# Designing a minibinder against a cobalamin-binding protein

The target was a cobalamin-binding protein from Oscillibacter sp., possibly a single domain of it. Its site comprised a largely hydrophobic helical surface and neighbouring loops of mixed polar and nonpolar character.

Target sequence: MAAASGEPETDILTQIAGALARGQQKRMLTLCRQALAQGVAPQDILSGGLIQGMNRLGEDFSANRAFVPEMLMAARCMTAALAELKPLMTGEAGQTVGRACIGTVRGDMHDIGKNLVKIMLEGSGVEVVDLGVDVTPEQFVETAQRESCRIIACSSLLTTTMQEMRRVVALAEEKGIRDRVKIFVGGAPISQSFCDEIGADVYTEDAAAAARAAVEALNRA

Starting binder, 65 residues: SREEKIERLKEQTKEFLKFTDEQTEAFFDALEDPSKFDENAEIIGSPEIKALFFIMRYIFRKLSQ

The predicted pose of the binder on its target:
Amino acid sequence: MAAASGEPETDILTQIAGALARGQQKRMLTLCRQALAQGVAPQDILSGGLIQGMNRLGEDFSANRAFVPEMLMAARCMTAALAELKPLMTGEAGQTVGRACIGTVRGDMHDIGKNLVKIMLEGSGVEVVDLGVDVTPEQFVETAQRESCRIIACSSLLTTTMQEMRRVVALAEEKGIRDRVKIFVGGAPISQSFCDEIGADVYTEDAAAAARAAVEALNRA
Amino acid sequence: SREEKIERLKEQTKEFLKFTDEQTEAFFDALEDPSKFDENAEIIGSPEIKALFFIMRYIFRKLSQ
Repeated sequence: MAAASGEPETDILTQIAGALARGQQKRMLTLCRQALAQGVAPQDILSGGLIQGMNRLGEDFSANRAFVPEMLMAARCMTAALAELKPLMTGEAGQTVGRACIGTVRGDMHDIGKNLVKIMLEGSGVEVVDLGVDVTPEQFVETAQRESCRIIACSSLLTTTMQEMRRVVALAEEKGIRDRVKIFVGGAPISQSFCDEIGADVYTEDAAAAARAAVEALNRA
Repeated sequence: SREEKIERLKEQTKEFLKFTDEQTEAFFDALEDPSKFDENAEIIGSPEIKALFFIMRYIFRKLSQ
């Protein structure tokens, strides 16, 4: 059986991973669209294609086959793929397990990690209100009130901006919703000890873990 | 060695992104320990640089364990 695009007998997600690791943006996007046309869920494209491609890039770096040019091209691929997948994650099926709001905290403009979490949550049946980046504590809490979100998911890439999460916790208490929401914290500088220190509910180290924890929290209510 | 690979990454980052030595050191210090990142640095202002930082951070965390 003849293989697609240069490799015999590999599944389309593995081909996406290879294209991302090699910086082949046009080919990778074509494969993503083909996977979507074949009925592959956007969440599976993310986890089995894009994340797998990043793991392969790490292996290539370990083996001295990849350095900054490859990493930069992979970063461009990731950005382009997320831009195409994000709109496909906005559909609302009948029953959802619950609703979450998500954002990157005030002063922080990093959105790739937040977007990965959003995609995984939506793929797990969680309805997501995406606040974007540079989100104030007031925006988090007011949105959770207005949209009846049971989860407030805060993301940060910077140590200085992660302190905004303290204000989210404090404000949720001041507004009287603390007992009705679960406050999730995540991002590169975040740790379990920081989560505990600020009185947040859940620390998650990656997007898949965040989605699993969210579903568990929503189902336990 | 890991140290030689990191120095090569620094050289390439400086070359490809036109970073100064100071910007390069700040970028790589933040990859090792985000608490050392200086918000005044212009390094993470563009979407391209943010994406590169994310990729490198992801790879470094995976390789450290």

All structures and outcomes here were computed rather than measured, and real binding may differ. Each variant was made from the best binder so far, called the parent, and compared with it.

## Variant 1

Mutating lysine 5 to leucine, isoleucine 55 to valine and lysine 62 to leucine was predicted to be tolerated, without gain, so the parent stayed. In binder helix 1, Leu5 lost the lysine's hydrogen bonds to the backbone of target Phe61 and Ser62. Binder Arg8 formed new ones to target Phe61 and Asn64, perhaps compensating. In helix 3, Val55 added contact with target Met71.

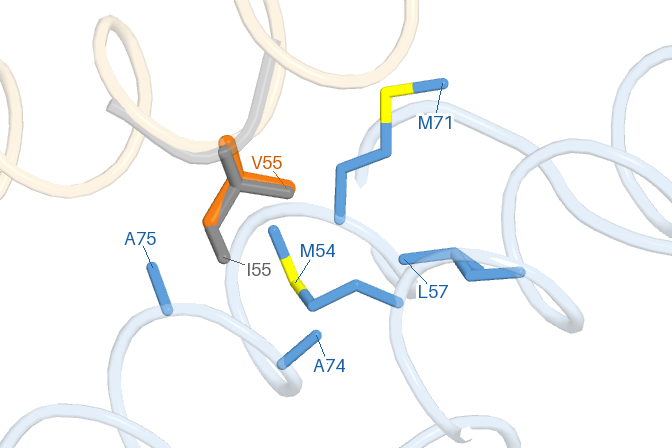
Isoleucine 55 (gray) to valine (orange), with target Met54, Met71 and Ala75 in blue. Dashes in these pictures mark polar contacts in a single prediction; a bond that most other predictions lack is treated as absent in the text.

## Variant 2

Lysine 5 to tryptophan, threonine 13 to tryptophan and isoleucine 55 to valine came out far behind in the prediction. The binder could not be placed reliably, so contacts offered no explanation.

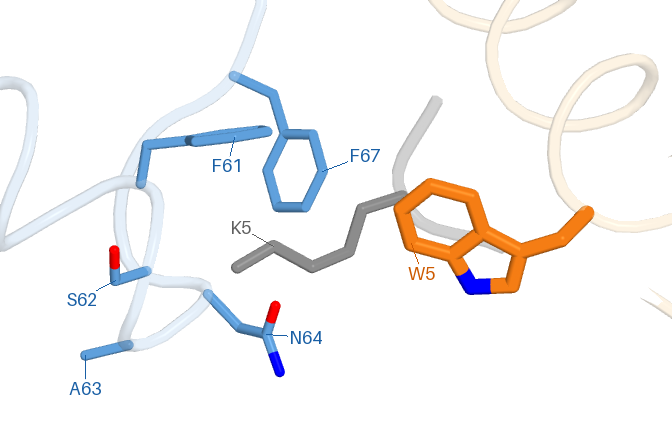
Lysine 5 to tryptophan, overlaid on the parent's pose near target Phe61, Ser62 and Phe67.

## Variant 3

Leucine 9 to phenylalanine, phenylalanine 37 to tryptophan and leucine 63 to phenylalanine were predicted to diminish binding. The first two positions kept their partners, but binder Phe63 left target Phe61 for Asn55, Gly58 and Glu59, possibly a poorer setting for a nonpolar ring.

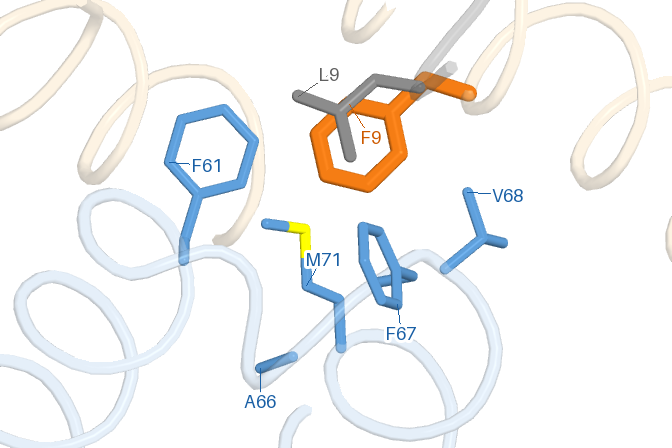
Leucine 9 to phenylalanine, with target Phe61, Phe67, Val68 and Met71.

## Variant 4

Phenylalanine 37 to isoleucine with alanine 41 to lysine came out ahead in the prediction and became the parent. In the binder's loop, Ile37 reached target Leu157 as well as Leu158, and Lys41 also lay against Leu158. Binder Asp38 gained hydrogen bonds to target Thr159 and Thr160, suggesting that the two loops fitted together more closely.

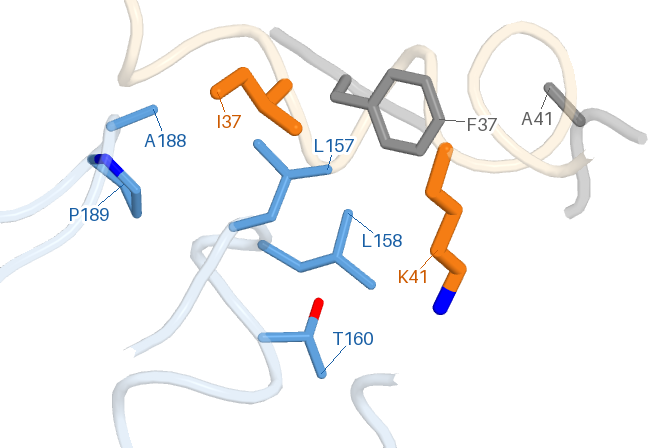
Phenylalanine 37 to isoleucine and alanine 41 to lysine, with target Leu157, Leu158 and Thr160.

## Variant 5

Lysine 5 to leucine, aspartate 38 to serine and glutamate 42 to aspartate proved inferior by the score. Leu5 had no side-chain donor for the target backbone, and Ser38 kept target Thr159 but lost Thr160. Either loss may have mattered, whereas Asp42 made no lasting contact.

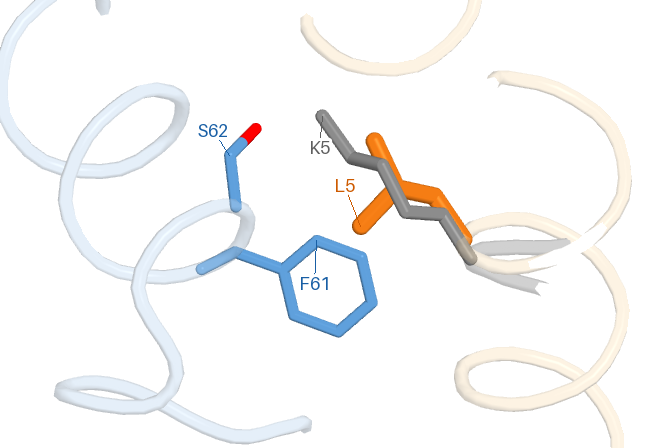
Lysine 5 to leucine near target Phe61 and Ser62, with the parent overlaid on the new pose.

## Variant 6

Lysine 50 to glutamate, leucine 63 to isoleucine and serine 64 to lysine were predicted to boost binding, and all were carried forward. Lys50 had rested on target Leu157; Glu50 instead met His110 and Ile112 and hydrogen-bonded to the backbone of Asp111 and Ile112. Backbone amides suit a carboxylate, which plausibly outweighed repulsion from target Asp111. Binder Ile63 retained target Phe61, and Lys64 had no steady partner.

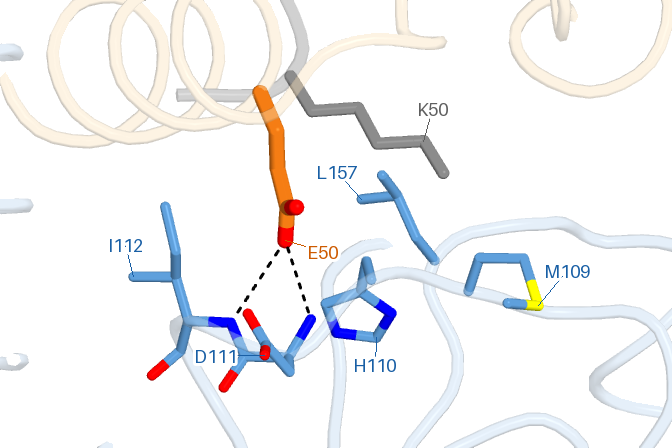
Lysine 50 to glutamate, with target His110, Asp111, Ile112 and Leu157.

## Variant 7

Leucine 17 to methionine, isoleucine 37 to glycine and isoleucine 55 to tryptophan were predicted to be severely damaging. Gly37 gave up nearly all packing against target Leu157 and Leu158. Trp55 extended to target Ile51, Met78, Ile112 and Leu116, but its wider reach may have meant crowding rather than a better fit.

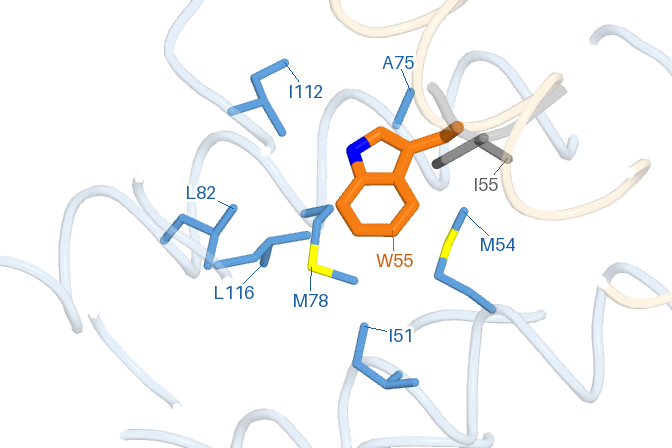
Isoleucine 55 to tryptophan, with target Ile51, Met54, Ala75 and Met78.

## Variant 8

With arginine 8 to asparagine, leucine 52 to isoleucine and arginine 61 to lysine, the design was far inferior by the score. In the parent, Arg8 had touched target Phe67, and Leu52 had touched target Met71 and Leu72. No dependable pose emerged to show what had changed.

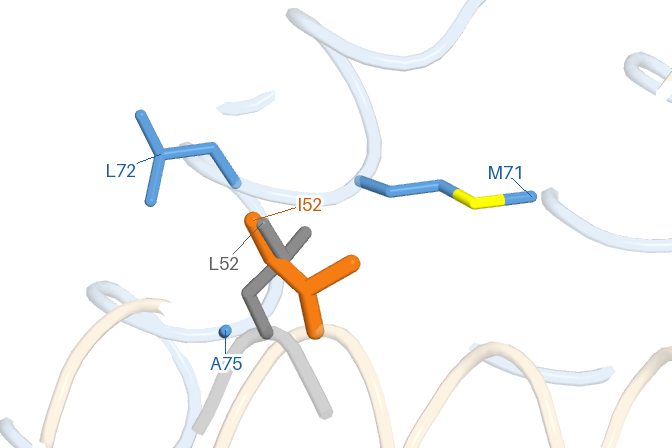
Leucine 52 to isoleucine, with target Met71, Leu72 and Ala75.

## Variant 9

Alanine 51 to isoleucine with isoleucine 55 to phenylalanine fell far behind in the prediction. Both binder positions had faced target Ala75, so enlarging them together may have overfilled that space, although the variant's placement was too uncertain to tell.

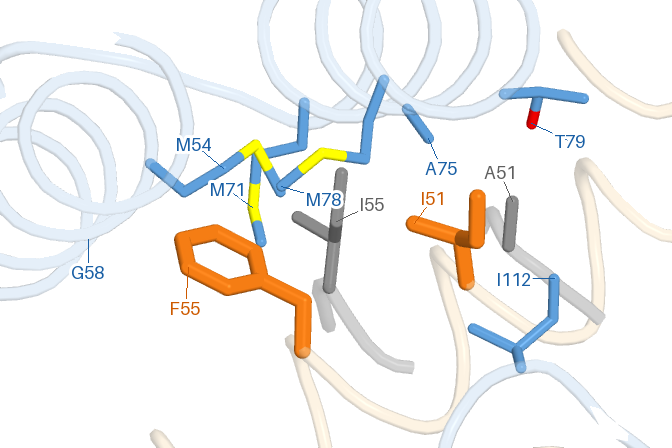
Alanine 51 to isoleucine and isoleucine 55 to phenylalanine, with target Met54, Met71 and Ala75.

## Variant 10

Lysine 5 to leucine with isoleucine 55 to valine was predicted to diminish binding. Leu5 lost hydrogen bonds to target Phe61, Ser62 and Asn64, while Val55 retained only target Ala75. Binder Arg8 again formed substitute bonds, apparently not enough in this parent.

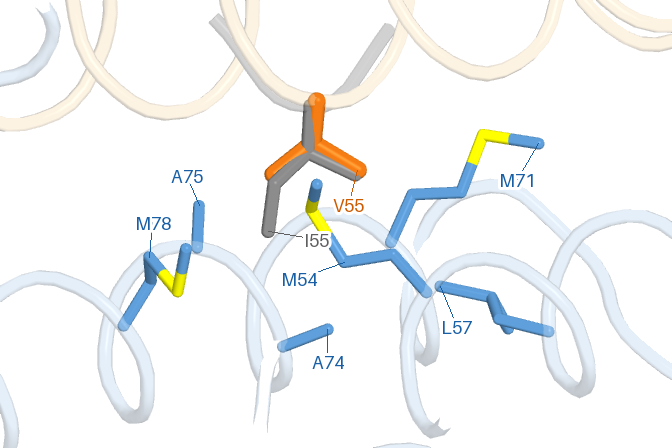
Isoleucine 55 to valine, with target Met54, Ala74 and Ala75.

## Variant 11

Phenylalanine 16 to leucine, aspartate 38 to leucine and tyrosine 58 to glutamine were predicted to be highly damaging. Leu16 traded target Leu72 for Val68, Leu38 moved from target Thr160 to Thr159, and Gln58 lacked the tyrosine's hydrogen bond to target Asn55. Removing two aromatic rings was a plausible cause, though neither was tested alone.

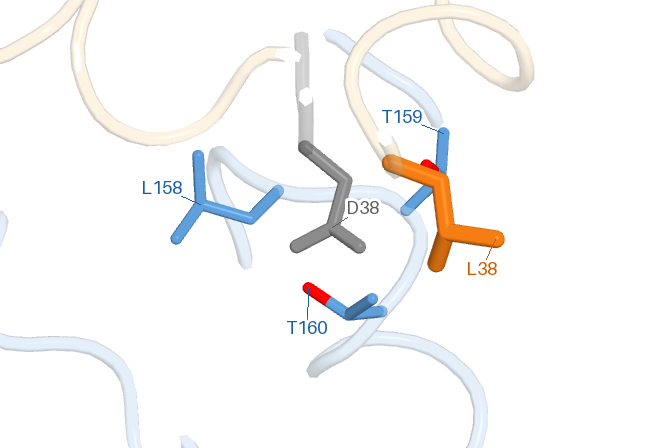
Aspartate 38 to leucine, with target Leu158, Thr159 and Thr160.

## Variant 12

Arginine 2 to lysine with aspartate 38 to serine came out level in the prediction and was not kept. Binder position 2 had no steady partner, and Ser38 gave up contact with target Thr160 at little apparent cost.

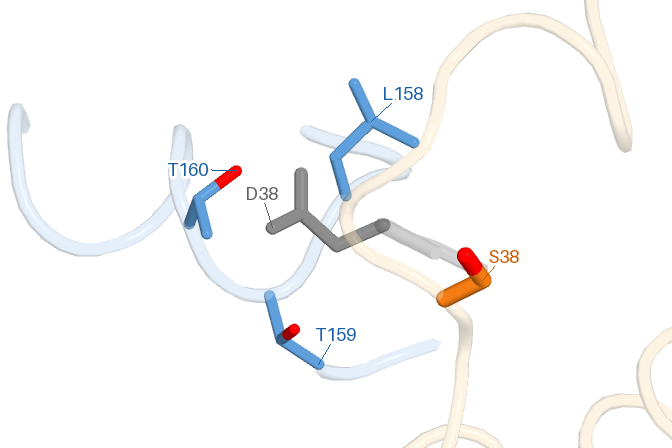
Aspartate 38 to serine, with target Leu158, Thr159 and Thr160.

## Variant 13

Aspartate 38 to serine, leucine 52 to phenylalanine and isoleucine 55 to valine were superior by the score, giving a new parent. Phe52 added target Val68 to Met71 and Leu72, while Val55 exchanged target Ala74 for Met71. Ser38 and Val55 had brought no gain in earlier combinations, so the ring probably contributed, perhaps helped by a smaller neighbour.

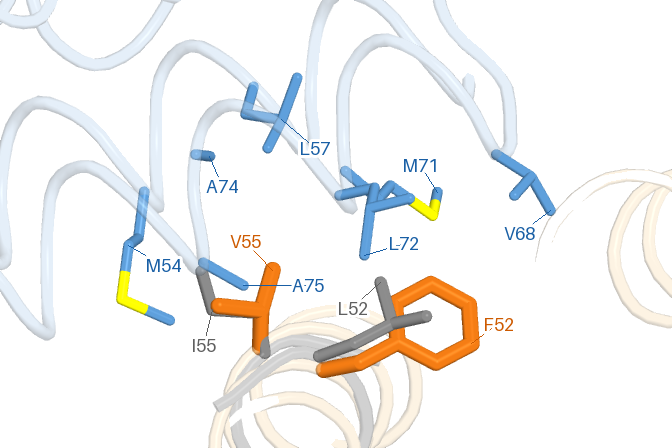
Leucine 52 to phenylalanine and isoleucine 55 to valine, with target Met54, Val68, Met71 and Leu72.

## Variant 14

Arginine 8 to glutamine, isoleucine 37 to arginine and lysine 62 to methionine were predicted to diminish binding sharply. Gln8 kept target Phe67 and Met62 gained packing, but Arg37 lost target Leu158 and a hydrogen bond to Thr159. A charged group may have suited this leucine patch poorly.

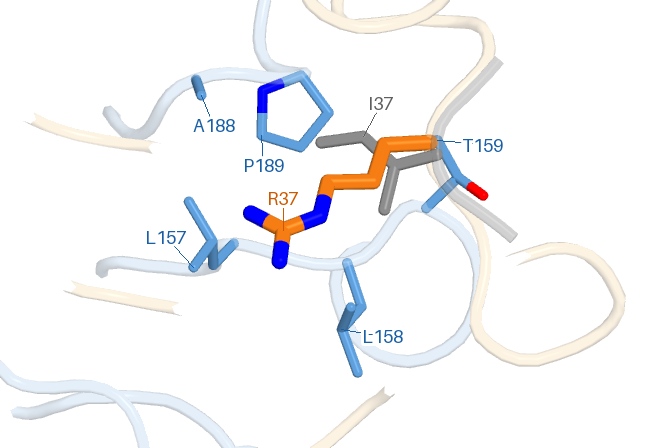
Isoleucine 37 to arginine, with target Leu157, Leu158 and Thr159.

## Variant 15

Glutamate 50 to isoleucine with phenylalanine 52 to leucine came out far behind in the prediction. Ile50 could not reproduce the hydrogen bonds to target Asp111 and Ile112, Leu52 no longer reached target Val68, and the binder shifted.

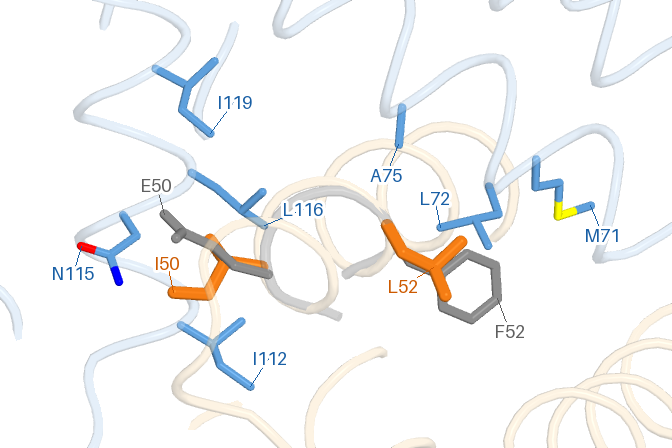
Glutamate 50 to isoleucine and phenylalanine 52 to leucine near target Met71, Leu72 and Ile112, with the parent overlaid on the new pose.

## Variant 16

Glutamate 50 to leucine with phenylalanine 52 to leucine was far inferior by the score. Leu50 found target Met109, but the backbone hydrogen bonds were again missing. Because this variant and the previous one both removed binder Phe52, neither isolated the glutamate's contribution.

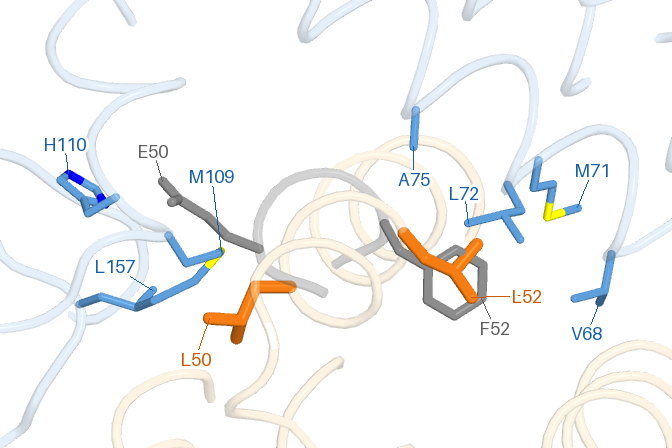
Glutamate 50 to leucine and phenylalanine 52 to leucine, with target Val68, Met71, Met109 and His110.

## Variant 17

Proline 34 to arginine, glutamate 50 to tyrosine and phenylalanine 54 to methionine were predicted to be very damaging. The replaced residues had touched target Ala188, Ile112 and Leu116, among others, but without a reliable pose the cause remained open.

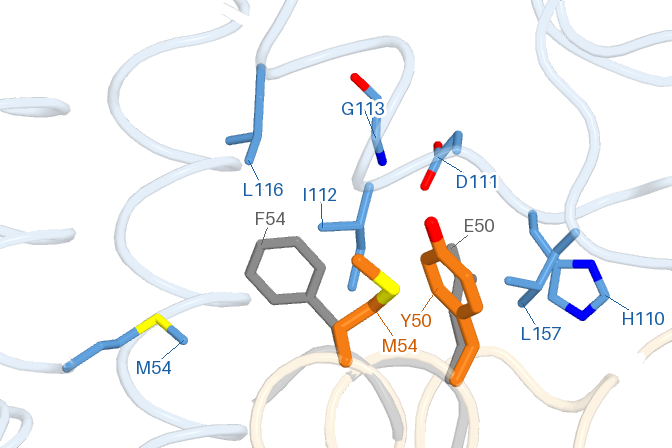
Glutamate 50 to tyrosine and phenylalanine 54 to methionine, overlaid on the parent's pose near target Asp111, Ile112 and Leu116.

## What the predictions favored

Variant 13 was the best design, far ahead of the start in the prediction and with a confidently modelled interface. It carried the mutations of variants 4, 6 and 13.

Final binder: SREEKIERLKEQTKEFLKFTDEQTEAFFDALEDPSKISENKEIIGSPEIEAFFFVMRYIFRKIKQ

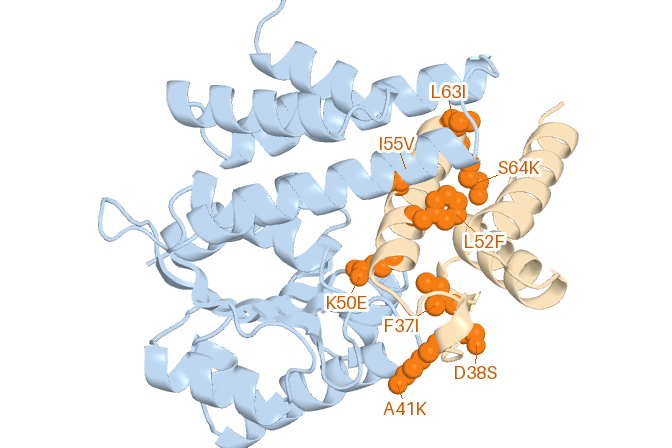
The final complex, with the target pale blue, the binder pale orange and side chains changed from the start as orange spheres.

The predictions favored a hydrophobic face on binder helix 3, with aromatic Phe52 against target Val68, Met71 and Leu72, and small Ala51 and Val55 against target Ala75. Binder Leu9, Phe16, Phe54, Tyr58, Ile59 and Ile63 extended this packing, although their separate contributions were not established. In the binder's loop, aliphatic Ile37 suited target Leu157 and Leu158, while position 38 accepted aspartate or serine.

Two charged binder residues appeared to serve as anchors on the target backbone: Lys5 donated hydrogen bonds to Phe61 and Ser62, and Glu50 accepted them from Asp111 and Ile112. With the caution that mutations were always tested in groups, the predictions favored keeping these anchors over nonpolar replacements, retaining the interface's aromatic rings, and avoiding glycine or arginine at binder position 37 and added bulk at 51 and 55.